An arginine on one of the target's helices stood at the centre of the site, offering a binder both a charged tip and a long stem to rest against. The target was a Eubacteriales protein containing a methylated-DNA-[protein]-cysteine S-methyltransferase DNA-binding domain, and the starting design was a 70-residue helical minibinder. None of these binders was made or assayed, so every structure and outcome is a prediction.

Target sequence: MEKEYSQLTIDILSAIRRVPSGKVASYGAVAAAAGHPRGARMVVRVLHSLSKKEGLPWYRIVNVKGEIVLSGSGEMEQILLLKKEGVRFVSENRVEKSYFYDFK

Starting binder: MSDWDRLIAQFASLAEEFTAEDLRLFREFLKRLGVDAKKVLKMSDKEFERYAEKQFPRFRKELKEYKARQ

The predicted pose of the binder on its target:
Amino acid sequence: MEKEYSQLTIDILSAIRRVPSGKVASYGAVAAAAGHPRGARMVVRVLHSLSKKEGLPWYRIVNVKGEIVLSGSGEMEQILLLKKEGVRFVSENRVEKSYFYDFK
Amino acid sequence: MSDWDRLIAQFASLAEEFTAEDLRLFREFLKRLGVDAKKVLKMSDKEFERYAEKQFPRFRKELKEYKARQ
Repeated sequence: MEKEYSQLTIDILSAIRRVPSGKVASYGAVAAAAGHPRGARMVVRVLHSLSKKEGLPWYRIVNVKGEIVLSGSGEMEQILLLKKEGVRFVSENRVEKSYFYDFK
Repeated sequence: MSDWDRLIAQFASLAEEFTAEDLRLFREFLKRLGVDAKKVLKMSDKEFERYAEKQFPRFRKELKEYKARQ
């Protein structure tokens, strides 16, 4: 029986799921935790293509400054979901740095 | 989520120094070039990185000129 996803995709999915409620992680940190420190674009692609199918906590992923890079309704949804988890913002679209999850 | 939103997020992952406003301006820069977002989204990671290496310096030059006029 053939697996649907590559090992890289599996590792990225696992890294995204490790970010707990009330914490955020950068695209680069997720890529590094997946064993692919240069794979931030792949993290973005996995979030885009697989978040709904896999039930991923996509909204917990931000840039290294804590900024939400989506615009429009996606930006508003991400802000609301993070606030629901108790994450606080230092400006309209930037999360307080204390909420960054430290991968082991 | 539009193809343009998806594309800009992928560029942002490579250039984390860009602010949200810089990314809005970068979107307009690419649109002026006639960029087909679906085509760029289909690039391999190597092709995408090379494309970004070409476009980022061009955009940074325009951004510097834009800010000098503000």

That arginine, Arg41, shared a helical surface with Ala40, Val44, Arg45 and His48, next to a target loop running from Asn63 to Ser71. All substitutions were in the binder. Each variant was compared with the reference, the best design up to that point.

## Variant 1: Val40Tyr

Val40Tyr left the prediction essentially unchanged. The valine, in binder helix 3, only grazed target Arg41, and the larger tyrosine did no more. The starting design remained the reference.

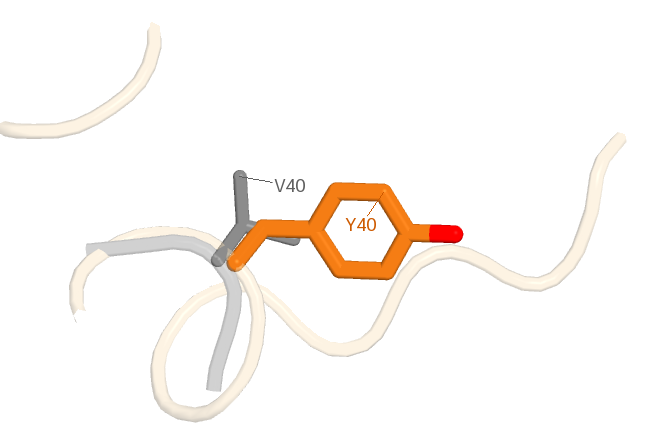
Val40Tyr, with the old side chain gray and the new one orange; target residues, blue in these close-ups, are too distant to appear here. Throughout, dashed lines are the polar contacts of just the one model drawn; the text counts only contacts that most of the models share.

## Variant 2: Glu16Gln

Glu16Gln was predicted to destabilize the complex. From the loop after binder helix 1, the glutamate had lain against target Val64 and hydrogen-bonded to its backbone. The variant could not be placed reliably. Glutamine keeps the shape but loses the charge, so a charged acceptor may have mattered here.

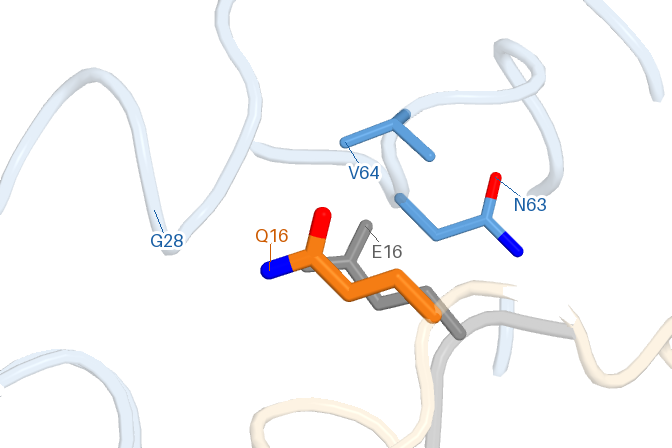
Glu16Gln near target Gly28, Asn63 and Val64.

## Variant 3: Ala12Arg and Phe18Leu

Together, Ala12Arg and Phe18Leu came out behind in the prediction. Binder Ala12, in helix 1, had rested on target Val69, while the loop residue Phe18 only brushed target Glu67. No dependable binding geometry emerged. Arginine might have crowded Val69, or leucine might have supported the loop less well; the effects could not be separated.

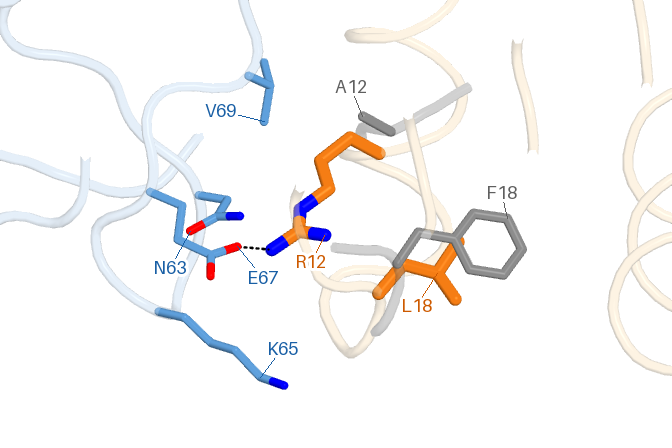
Ala12Arg and Phe18Leu with target Asn63, Lys65, Glu67 and Val69.

## Variant 4: Glu16Phe

With Glu16Phe, the design fell behind in the prediction. Its position on the target was uncertain, and a phenyl ring cannot make glutamate's hydrogen bond to the target Val64 backbone. Like glutamine, it removed the negative charge, a possible shared cause.

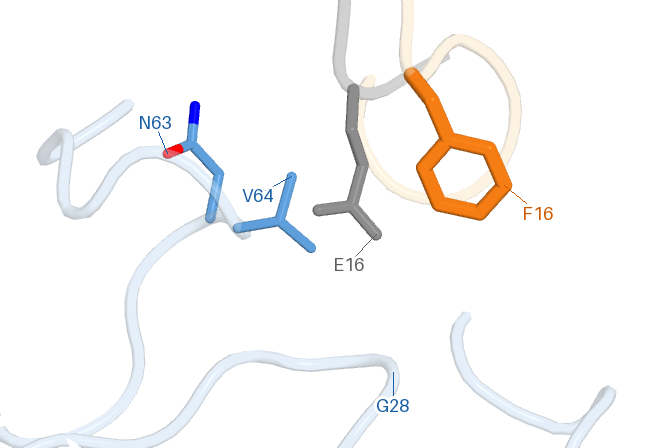
Glu16Phe beside target Gly28, Asn63 and Val64.

## Variant 5: Ser13Phe

The model predicted that Ser13Phe would destabilize the complex. The small serine in binder helix 1 had sat against target Ala40, and the variant had no trustworthy pose. An alanine on the opposing helix implies a close approach, probably too close for a ring.

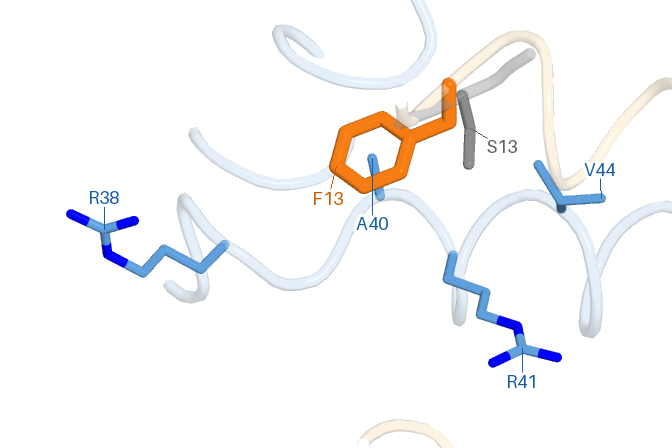
Ser13Phe among target Arg38, Ala40, Arg41 and Val44.

## Variant 6: Gln10Tyr

Gln10Tyr came out behind the reference in the prediction. This helix 1 glutamine had hydrogen-bonded to target Arg41 while contacting Arg41, Val44 and Arg45. The tyrosine's placement was unresolved, but a rigid ring may have been unable to reproduce that mix of flexible packing and polar contact.

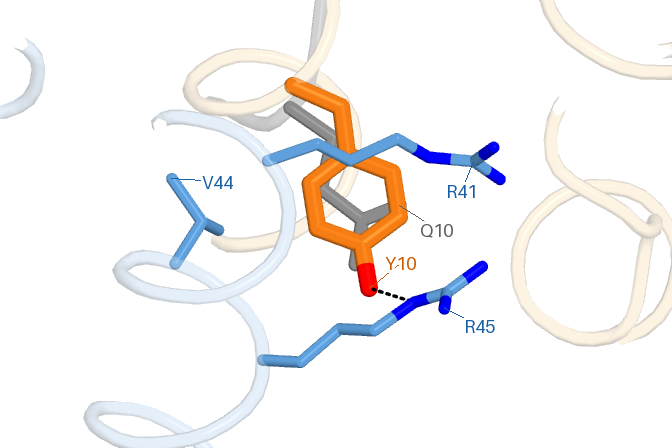
Gln10Tyr facing target Arg41, Val44 and Arg45.

## Variant 7: Ala12Ser

Ala12Ser came out about level in the prediction. Whether serine preserved alanine's contact with target Val69 was unclear, because the modelled arrangement was doubtful. This was weak evidence that another small residue could fit, and alanine stayed.

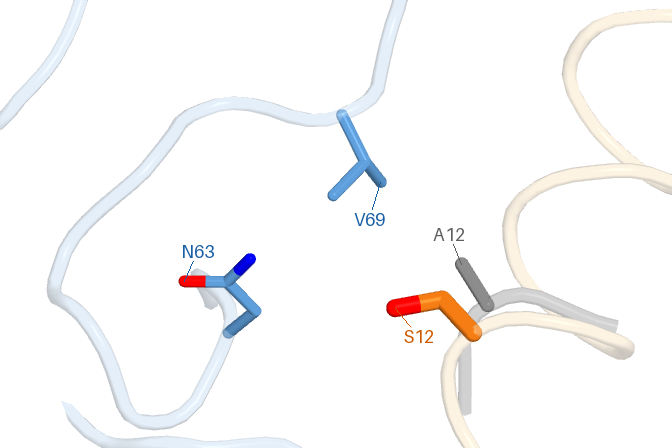
Ala12Ser near target Asn63 and Val69.

## Variant 8: Glu17Tyr

A less stable complex was predicted for Glu17Tyr. The binder's loop glutamate had hydrogen-bonded to target Lys65 through its backbone, which tyrosine could in principle also do. With no reliable structure, the cause stayed open; losing a negative charge near the lysine was one possibility.

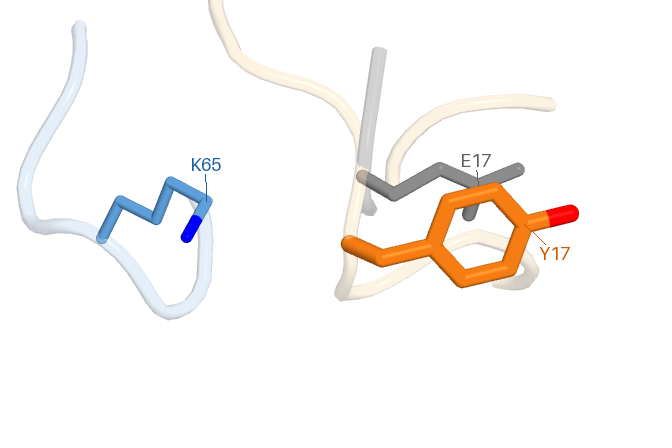
Glu17Tyr beside target Lys65.

## Variant 9: Ser13Leu

Ser13Leu was predicted to destabilize the complex. Like phenylalanine, leucine put bulk where serine had met target Ala40, and it too left the docking uncertain. Limited room was the simplest reading of both results.

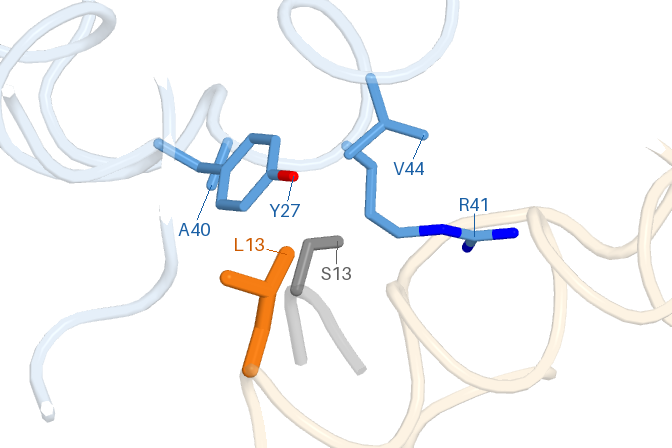
Ser13Leu among target Tyr27, Ala40, Arg41 and Val44.

## Variant 10: Arg6Phe and Ser13Ala

The pairing of Arg6Phe and Ser13Ala came out ahead in the prediction. In binder helix 1, Arg6 had touched and hydrogen-bonded to target His48. Phe6 gave up that bond but spread across Val44, Arg45 and His48, while Ala13 contacted target Arg41 as well as Ala40.

Binder Ala9 also settled on target Val44, and Asp5 gained contact with Leu70 and a hydrogen bond to the Ser71 backbone. The backbone of binder Glu17 let go of target Lys65, and that of Leu41 and Met43 let go of Arg41.

The ring plausibly covered nonpolar surface while removing a positive charge near the target's arginines, and alanine is both small and helix-favoring. Neither could be credited alone. Both were carried into the new reference.

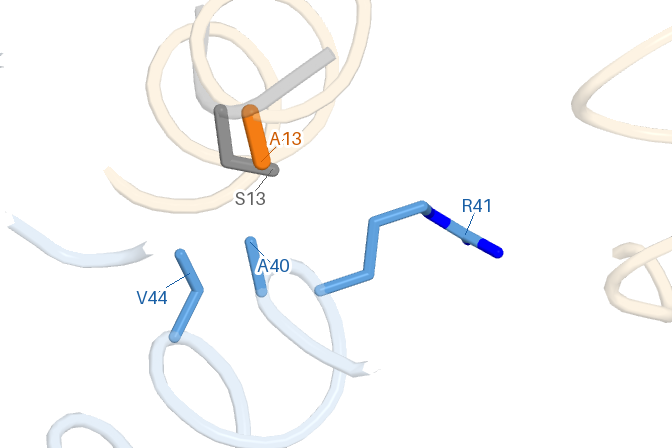
Ser13Ala against target Ala40, Arg41 and Val44.

## Variant 11: Lys39Ala

Lys39Ala made no appreciable difference to predicted stability. Neither residue at this position in binder helix 3 kept a lasting contact with the target, and the lysine was retained.

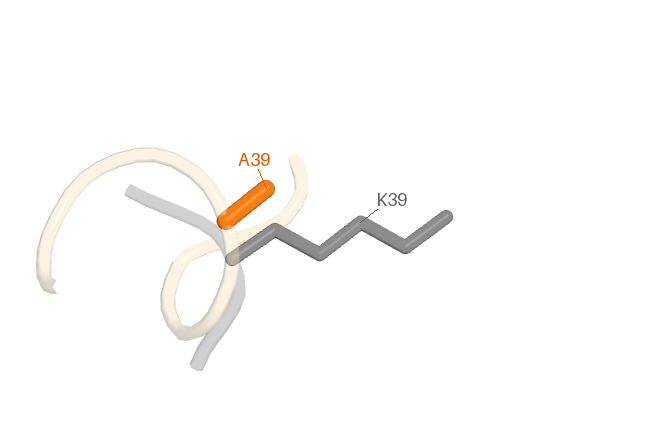
Lys39Ala, with no target residue near enough to draw.

## Variant 12: Ala9Pro and Glu17Tyr

Combining Ala9Pro with Glu17Tyr put the design behind in the prediction. Binder Ala9 had rested on target Val44, and Glu17 now only skimmed Lys65. The variant lacked a convincing pose. Proline could have distorted helix 1, but Glu17Tyr had already been unfavorable in the starting design, so proline's share was unknown.

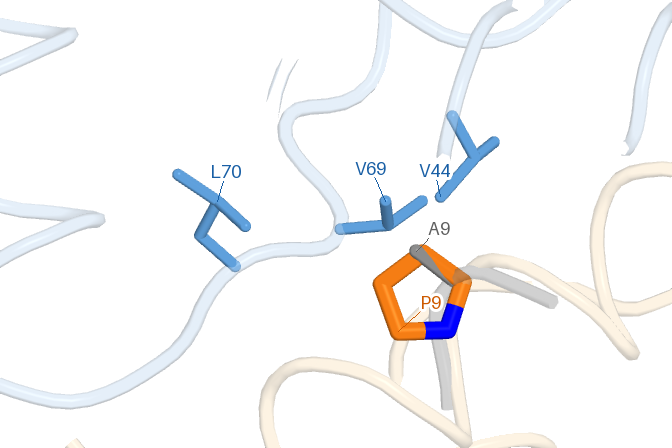
Ala9Pro near target Val44, Val69 and Leu70.

## Variant 13: Leu41Ala

Leu41Ala was predicted to stabilize the complex greatly. Binder Leu41, in helix 3, had no persistent target contact, whereas Ala41 hydrogen-bonded through its backbone to target Arg41 and Arg45. The binder's Met43 backbone also regained its bond to Arg41. Meanwhile, binder Ala13 and Leu14 lost contact with Arg41, and Asp45 lost its salt bridge to Arg45.

A smaller side chain may have let this part of the binder settle more comfortably beside the arginines, though the exchange of contacts did not clearly explain so large a gain. This variant became the reference.

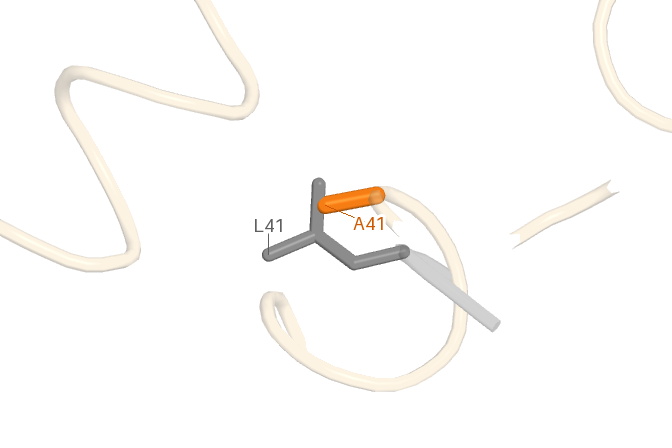
Leu41Ala, with no target residue within drawing range.

## Variant 14: Ala41Arg

Ala41Arg came out far behind in the prediction. The alanine's backbone had engaged target Arg41 and Arg45, but with arginine the binder found no well-defined placement. Added bulk, as with the earlier leucine, may have interfered, and a positive charge near those arginines could have added repulsion.

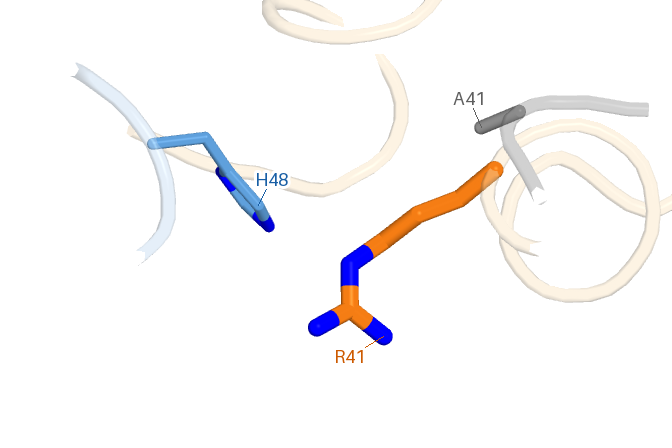
Binder Ala41Arg with target His48.

## Variant 15: Phe11Met

For Phe11Met, the prediction was a more stable complex. Neither side chain at this helix 1 position made steady contact with the target. Binder Ala13, Leu14 and Asp45 now lay against target Arg41, while the backbone hydrogen bonds from binder Ala41 and Met43 disappeared.

The effect was presumably indirect, with flexible methionine perhaps adjusting how the binder's helices fitted together. It also suggested that those backbone bonds were dispensable. Met11 joined the reference.

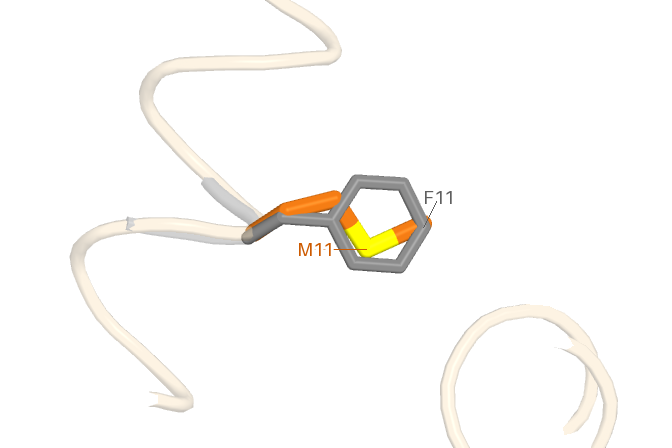
Phe11Met, with no target residue close enough to show.

## Variant 16: Met1Gln

Met1Gln trailed the reference in the prediction. The binder's N-terminal methionine had been leaning on target His48, and glutamine made no sustained contact. The more polar side chain was probably less suited to covering the histidine ring, so methionine stayed.

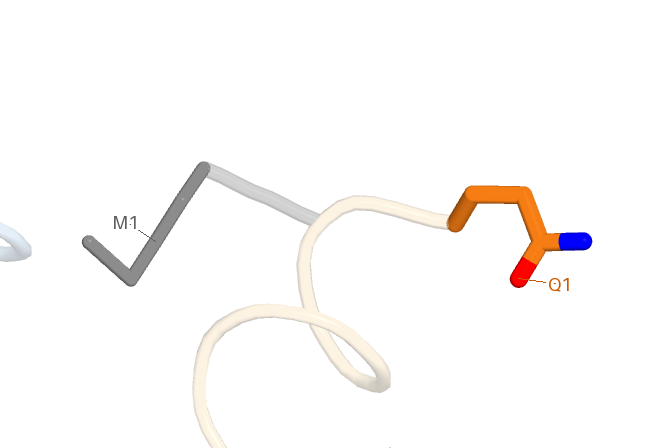
Met1Gln, with the old binder laid onto the new pose and no target residue near enough to draw.

## Variant 17: Phe6Asn

Phe6Asn was predicted to destabilize the complex. Asparagine touched and hydrogen-bonded to target His48 but did not reach Val44 or Arg45 as the ring had. Binder Ala13, Leu14 and Asp45 lost their packing against target Arg41, while the backbone of Ala41 and Met43 bonded to it again, and Met1 contacted Leu70. Broad coverage by phenylalanine appeared to be worth more than the added hydrogen bonds, and the reference was unchanged.

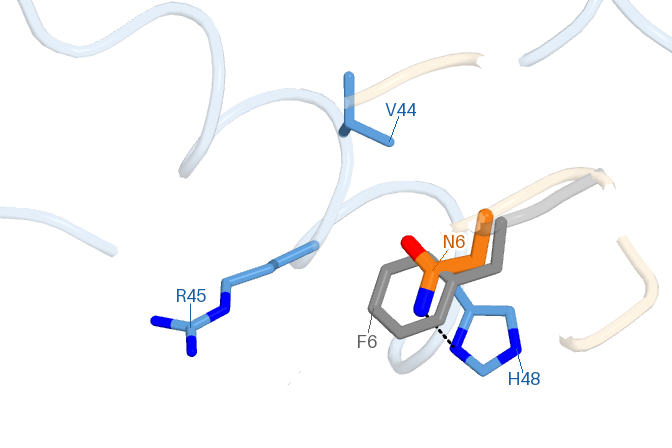
Phe6Asn against target Val44, Arg45 and His48.

## The final design

The best design was variant 15, carrying Arg6Phe, Phe11Met, Ser13Ala and Leu41Ala. It came out far ahead of the start in the prediction, with a confidently modelled interface.

Final binder: MSDWDFLIAQMAALAEEFTAEDLRLFREFLKRLGVDAKKVAKMSDKEFERYAEKQFPRFRKELKEYKARQ

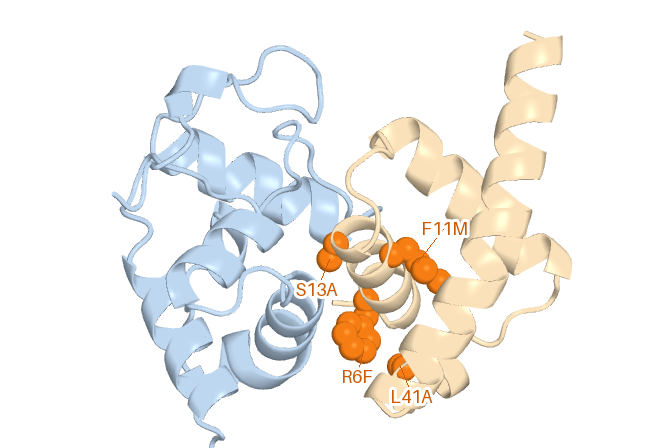
The final complex, with the target pale blue, the binder pale orange and the side chains that differ from the start as orange spheres.

## What the target wanted

The predictions favored a binder that surrounded target Arg41. Binder Gln10 hydrogen-bonded to it, Ala13, Leu14 and Phe48 lay against it, and Asp45 and Glu49 formed salt bridges with it, Asp45 also pairing with target Arg45. Beside this, they favored nonpolar cover: Phe6 across target Val44, Arg45 and His48, Met1 on His48, and Ala9 on Val44.

Along the target's loop, glutamate was preferred at binder position 16, against Val64, and over tyrosine at 17. Binder Leu23 met Val69, and Asp5 and Arg27 hydrogen-bonded to Ser71, although these positions were never varied.

The predictions also favored small side chains at binder positions 13 and 41, and methionine over phenylalanine at 11. They argued against bulk at 13, tyrosine at 10, leucine or especially arginine at 41, and trading the nonpolar cover at 1 or 6 for a polar amide.